Client: The target is a type II toxin-antitoxin system HicB family antitoxin from Chitinophaga.

Target sequence: MENSVVKKKPKARKPKRSKAYLFSPKVINGKDRQYVFNFPLLSVMTKENGQYMIENDMLAIIGVGRTRAEVAQDFADVFDDIYQWYNELPEDQLTPKMLRTKTILNNTIKSVIVAP

Starting nanobody: DVQLVESGGGLVQPGGSLRLSCAASGFTFSRYSMGWFRQAPGKEREFIGGIFYFNDDTHYAVSVKGRFTISRDNSKNTLYLQMNSLRPEDTAVYYCAAKKGPRLRDPESYDYWGQGTLVTVSS

Here is the predicted structure of the unmutated complex.
């Protein structure tokens, strides 16, 4: 669930309450690298209908999985994919919005440790 | 159960415009990146463009850049393709597709596909 500004949604959905848990890693593992963050990456994990979701509103990252381990890995995979994809593109091919996103990603990272 | 249903195809003259829609259901729409592909008879499926689930940023094939515009409305679970300045070589079946992750160009990486809608550009 968003933590800074709650977006208004139409009231067409049935009210549902799911428990929310803090998910705040300082380190996540991608395919061939480890990301160490400047501060814990504060995110919210929920479970609904046998499915976990992790959302980080600042980065607009969503992970999904059937277990706690699966959703944590999906979240890490999404971060890793996005980080690498934005860094593969030359900056002159990025829109101003994409440049802001890339800047936010880089500002959350203290170090990237690439496996040999 | 996942469905992607394209609509809005039809016959249009060269230089004309069409807007395609792709209605999505059965998955968390905002979790997925979306792509448009096309396939002309006897040719391989071609990436047209896509929209990154992370934000509203879009990416286009060189052949359509400046003529086609992709957008989406998460409140309606709908993806759009606005096609302007249409040419006979744009004639194809157009498909929408959904995937996890940002890399939009590889059709084999997509999890879900629509059935397609035919666009014919002819006099």

Consultant: Every structure and binding outcome discussed here is a computational prediction, not a measurement.

Client: With each chain numbered sequentially, the first mutant is R31T in CDR1. The binder's R31 forms a salt bridge with target D74, hydrogen-bonds to the I62 backbone and lies against V78. What happens?

Consultant: It scores below the starting design, which remains our template for further edits. The model cannot place the mutant reliably. Threonine is short and neutral, so it probably cannot replace arginine's link to D74.

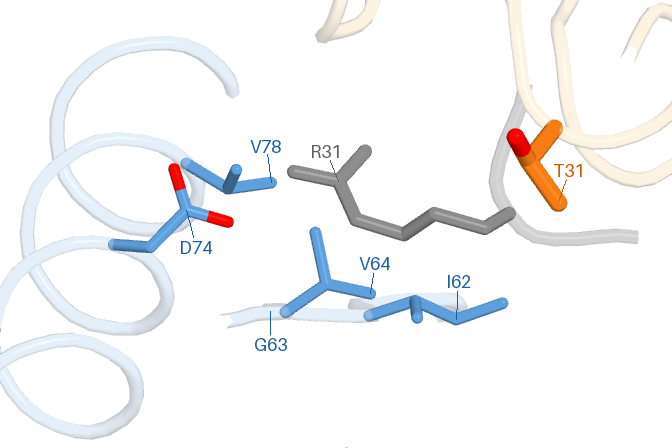
R31T beside target I62, D74 and V78, with the old side chain gray, the new one orange and target residues blue. Dashes in these pictures mark polar contacts in a single prediction; the text counts only contacts that most of the models share.

Client: What about R31F, putting a ring in place of the arginine that meets target I62, D74 and V78?

Consultant: That mutant is also expected to be a weaker binder, and its placement is uncertain. Hydrophobic bulk apparently does not substitute for a positive charge beside D74.

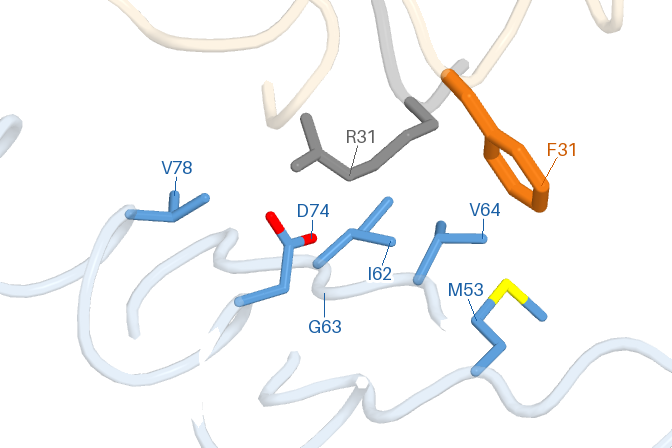
R31F with target M53, I62, D74 and V78.

Client: In CDR2, N55 hydrogen-bonds to target Y86. How does N55L fare?

Consultant: On this template it is predicted to be damaging. No dependable binding arrangement emerges. Leucine's side chain cannot make that hydrogen bond, which may matter in the starting geometry.

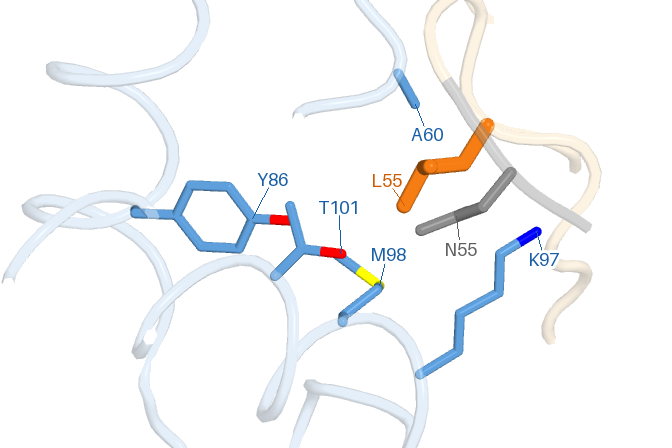
N55L with target A60, Y86 and M98.

Client: And F54K/K100P? The binder's F54 nestles among target L59, A60, I61, I82, Y86 and T101, while K100 in CDR3 just grazes target D74.

Consultant: The pair is less likely to bind, by the model, which finds no convincing fit. A charge in a largely hydrophobic patch could be costly, as could a proline constraining CDR3, but the effects cannot be separated.

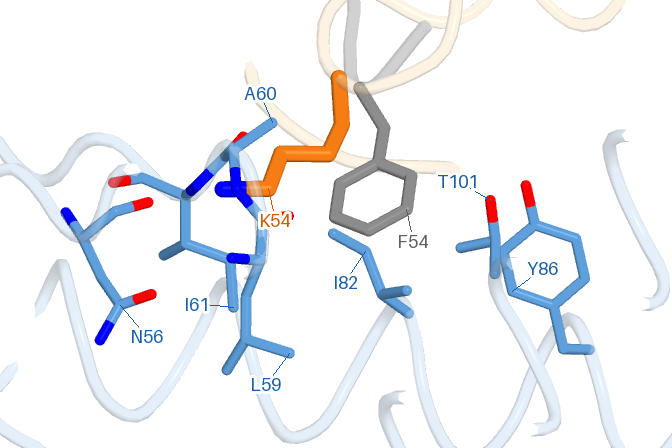
F54K, laid onto the template's pose, with target L59, A60, I61 and I82.

Client: D57Y/R103K changes CDR2's D57, which touches target M98, and CDR3's R103, which rests on target W85 and forms a salt bridge with E88. What is the result?

Consultant: It is predicted to be tolerated, scoring about level with the template, which stays. Y57 touches target W85 and M98, and K103 keeps the salt bridge. The binder shifts: its Y53 trades target V78 for packing and a hydrogen bond with D81, and its F54 leaves Y86 and T101. Gains and losses may cancel.

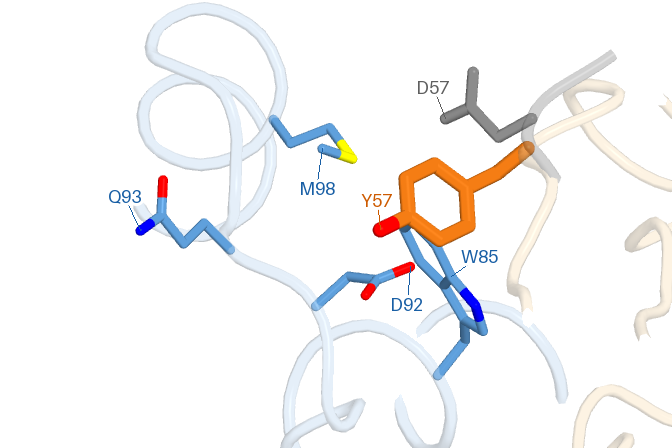
D57Y with target W85, Q93 and M98, the old binder laid onto the new pose.

Client: What about F52Y/F54S? CDR2's F52 lies against target I82, W85 and Y86, and F54 covers the patch around target I61 and I82.

Consultant: This mutant scores below the template. Its contacts are too uncertain to read. Serine may be too polar for the patch, or tyrosine's hydroxyl may fit poorly.

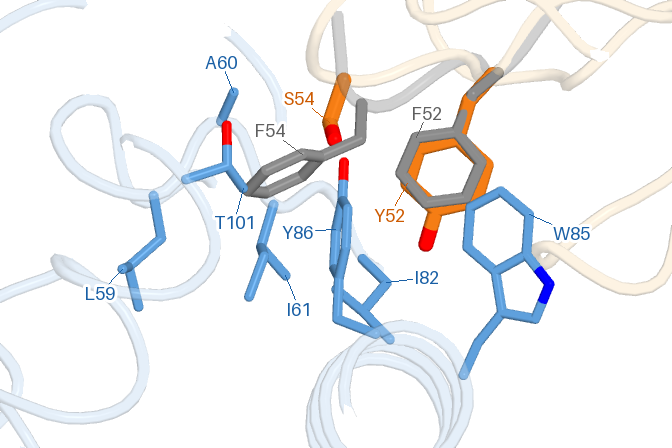
F52Y/F54S, laid onto the template's pose, with target I61, I82, W85 and Y86.

Client: P102 in CDR3 sits against the target's helical residues D81 and W85. What does P102A do?

Consultant: The modelled interface improves greatly, and this becomes the template. Alanine keeps both contacts, but the binder repositions. Its F52 and Y53 now meet target D81, with Y53 making a hydrogen bond there and leaving V78, while F54 loses target Y86 and T101. Removing proline's ring plausibly lets the loop settle better against the helix.

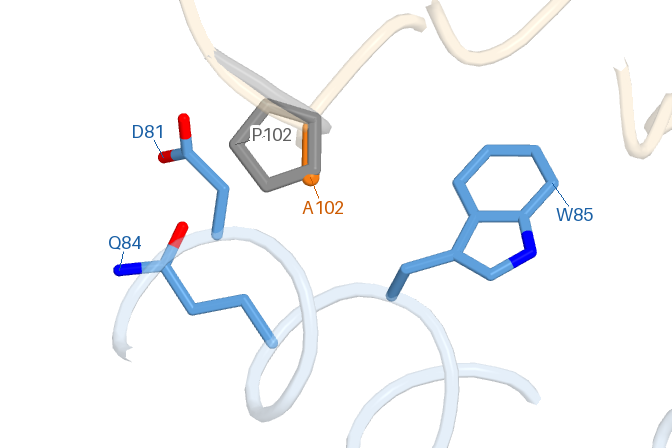
P102A with target D81, Q84 and W85, the old binder laid onto the new pose.

Client: Binder R31 still pairs with target D74, while R103 pairs with target E88, touches Q84 and lies near the similarly charged R33. How about R31K/R103H?

Consultant: It is far less likely to bind, by the model, and has no reliable placement. Lysine keeps the charge with less reach, and histidine is shorter and mostly neutral, so either salt bridge could suffer.

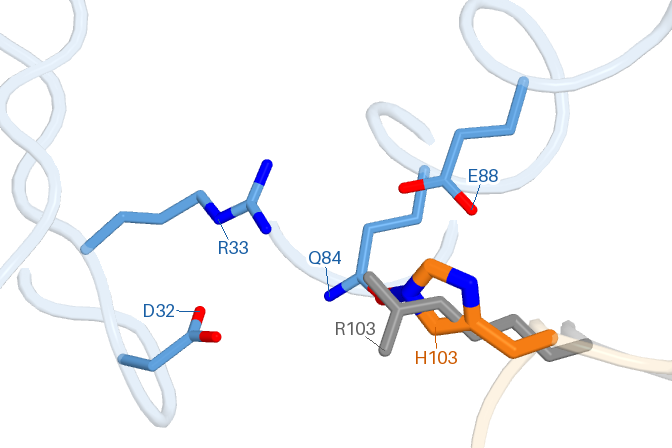
R103H with target R33, Q84 and E88.

Client: In this template, F54 contacts target A60, I61, V78 and I82. What comes of F54V?

Consultant: The edit is predicted to be advantageous and joins P102A in the template. Valine keeps only V78 and I82. The contacts alone do not explain the gain, though a compact hydrophobic side chain may fit the shifted interface more easily.

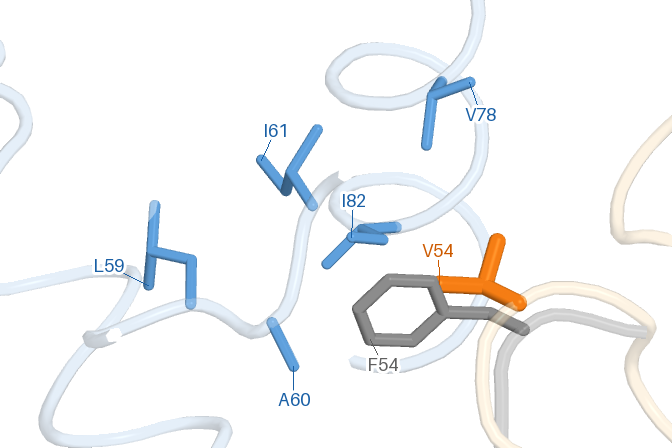
F54V with target A60, I61, V78 and I82.

Client: R103Q removes a binder charge that sits near target R33 and pairs with E88, on a side chain touching Q84. Which way does it go?

Consultant: The mutant is expected to be a much weaker binder. Glutamine hydrogen-bonds to Q84, but the salt bridge is gone. Attraction to E88 seems to outweigh any repulsion from R33.

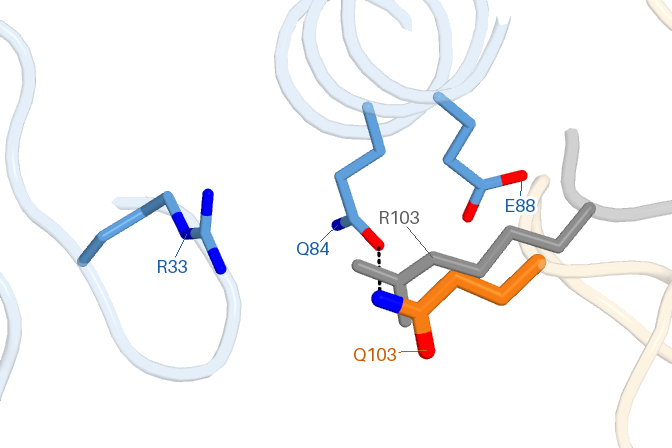
R103Q with target R33, Q84 and E88.

Client: And K100R/R103G? The binder's K100 has no consistent partner now, while R103 engages target Q84 and E88.

Consultant: The modelled interface deteriorates. R100 only brushes target D74, and G103 makes a backbone hydrogen bond to E88. Binder H59 also loses its packing against target W85, and A102 against D81. The missing salt bridge is a likely contributor, although neither edit is isolated.

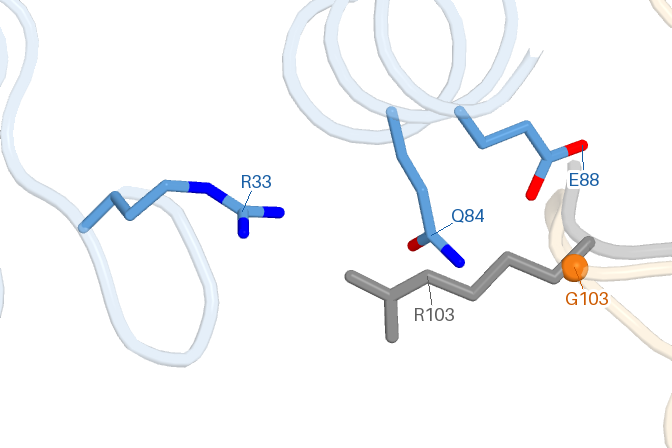
R103G with target R33, Q84 and E88.

Client: What of V54I/R103I, where V54 touches target V78 and I82, and R103 again meets target Q84 and E88?

Consultant: It scores far below the template. I54 keeps valine's contacts, whereas I103 hardly reaches Q84 or E88. Given R103Q, the lost charge is the likelier cause, but a cost from V54I cannot be excluded.

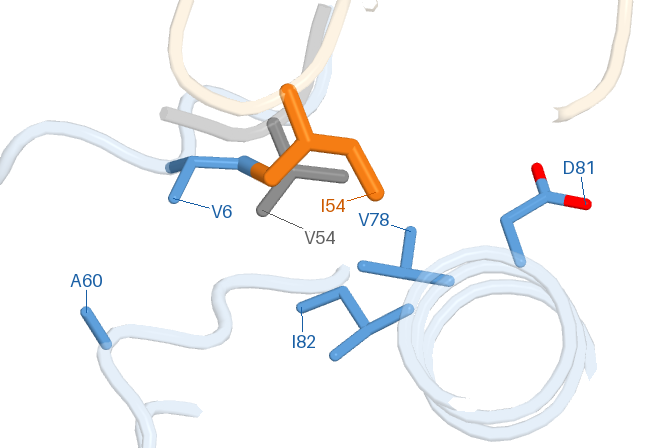
V54I with target A60, V78, D81 and I82.

Client: R31Q puts a neutral, polar side chain where the binder forms its salt bridge with target D74. How does that do?

Consultant: It is predicted to be severely damaging. Glutamine makes only a glancing contact with target V64. Together with threonine and phenylalanine, it suggests that this position needs a long, positive side chain.

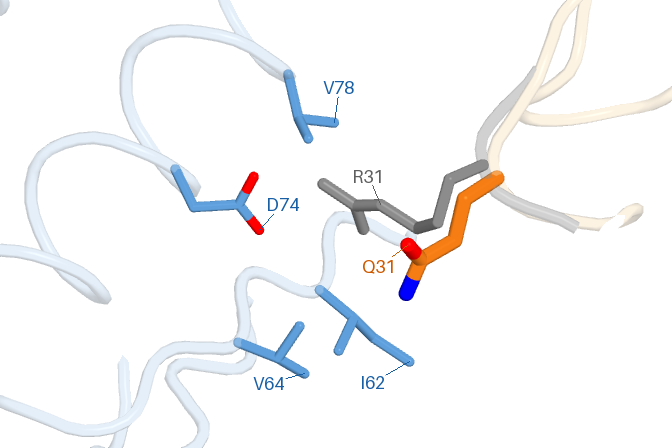
R31Q with target I62, V64 and D74.

Client: The binder's A102 lies against target D81, Q84 and W85. What if A102P restores the proline?

Consultant: The modelled interface deteriorates sharply. Proline touches the same residues, but binder H59 loses its packing against target W85, and R103 against Q84. Proline's cost therefore seems indirect, arising from how it positions the rest of the binder.

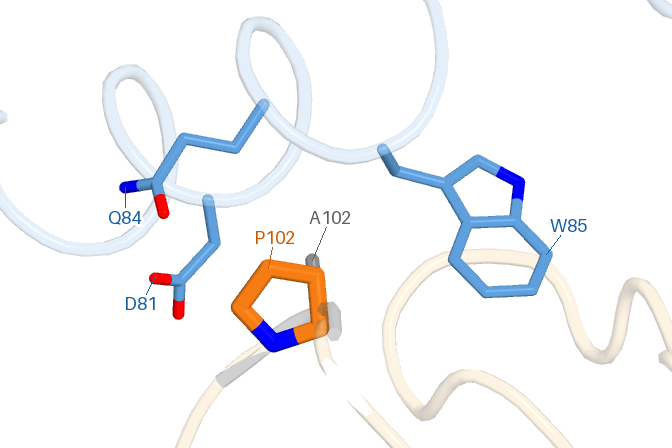
A102P with target D81, Q84 and W85.

Client: How about N55L/R105E? The binder's N55 hydrogen-bonds to target Y86, and R105 in CDR3 makes no lasting contact.

Consultant: This mutant is expected to be a stronger binder, and both edits enter the template. L55 rests against target A60, binder Y53 regains target V78, and E105 has no stable partner. Since N55L alone is unfavorable in the starting design, either the altered interface now suits leucine or R105E supplies the gain, perhaps through loop shape or overall charge.

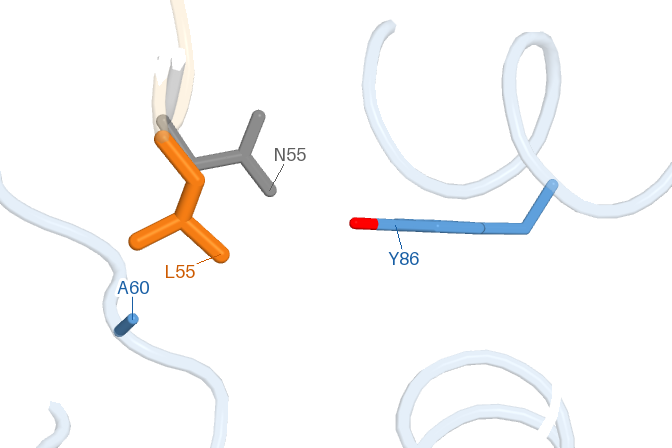
N55L with target A60 and Y86.

Client: H59 in CDR2 touches target W85 and L89 and hydrogen-bonds to Q93. What does H59Y give?

Consultant: A mutant much less likely to bind, by the model. Tyrosine touches the same residues without the hydrogen bond, and binder R103 loses its packing against target Q84. Histidine's smaller ring probably places a polar group where Q93 can use it.

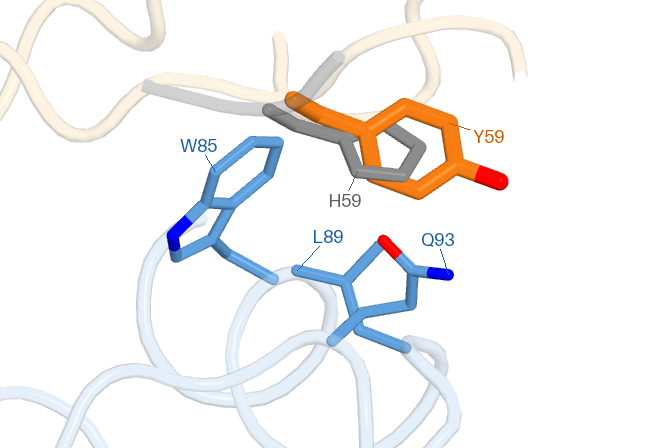
H59Y with target W85, L89 and Q93.

Client: And V54L/D57Y? Binder V54 now touches target I82. Binder D57 hydrogen-bonds to target W85 and Y86, lies against W85 and M98, and forms a salt bridge with K97.

Consultant: The pair is predicted to be highly damaging, and the model settles on no trustworthy arrangement. Tyrosine would give up aspartate's charged network, and leucine may crowd position 54. D57Y is tolerated alongside R103K in the starting design, but there D57 only touches M98, so it may now have more to lose.

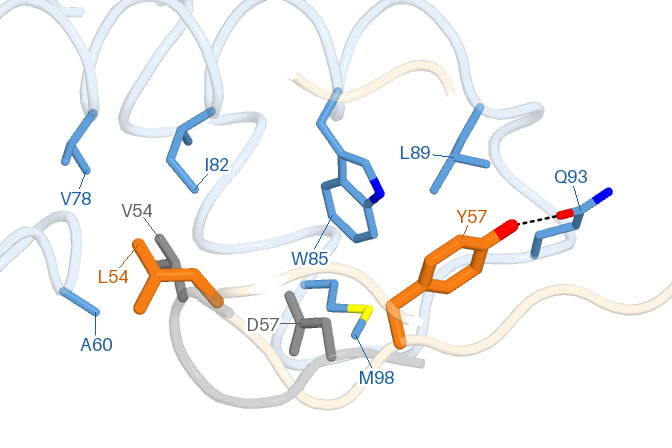
V54L/D57Y with target A60, I82, W85 and M98.

Client: Which design comes out best overall?

Consultant: The one carrying F54V/N55L/P102A/R105E. It scores far above the start, and its interface is predicted with confidence.

Final sequence: DVQLVESGGGLVQPGGSLRLSCAASGFTFSRYSMGWFRQAPGKEREFIGGIFYVLDDTHYAVSVKGRFTISRDNSKNTLYLQMNSLRPEDTAVYYCAAKKGARLEDPESYDYWGQGTLVTVSS

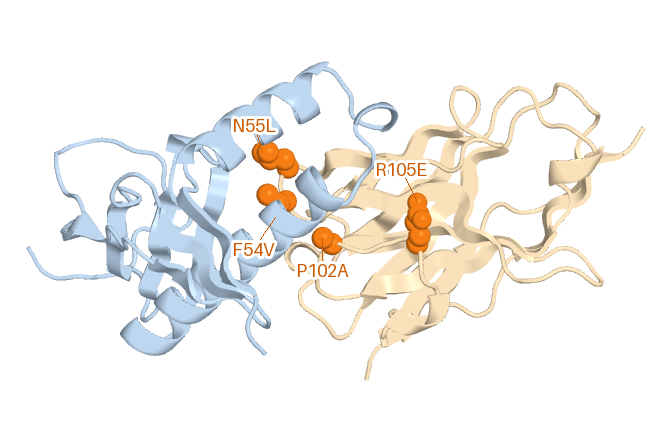
The whole final complex, with the target pale blue, the binder pale orange and side chains that differ from the start as orange spheres.

Client: So what does this target want from a binder?

Consultant: The predictions favor hydrophobic packing along the target's helical surface at V78, I82 and W85, flanked by salt bridges from binder R31 to target D74 and binder R103 to target E88. Arginine is the preferred choice at both, although lysine at 103 is tolerated in one paired mutant.

In the binder's CDR2, they favor keeping aromatic F52 and Y53 against the helix around target D81, with a compact valine at 54. Polar contacts come from D57, reaching target W85, Y86 and K97, and H59, reaching target Q93. In CDR3, a small alanine at 102 gives the largest predicted gain, and it joins L104 against target W85. Leucine at 55 is supported only together with E105 on the later template.

The predictions argue against neutral residues at binder positions 31 and 103, proline at 102 and tyrosine at 59. Lysine or serine at 54, and replacing D57 once its network forms, also look risky, though that evidence comes only from paired edits.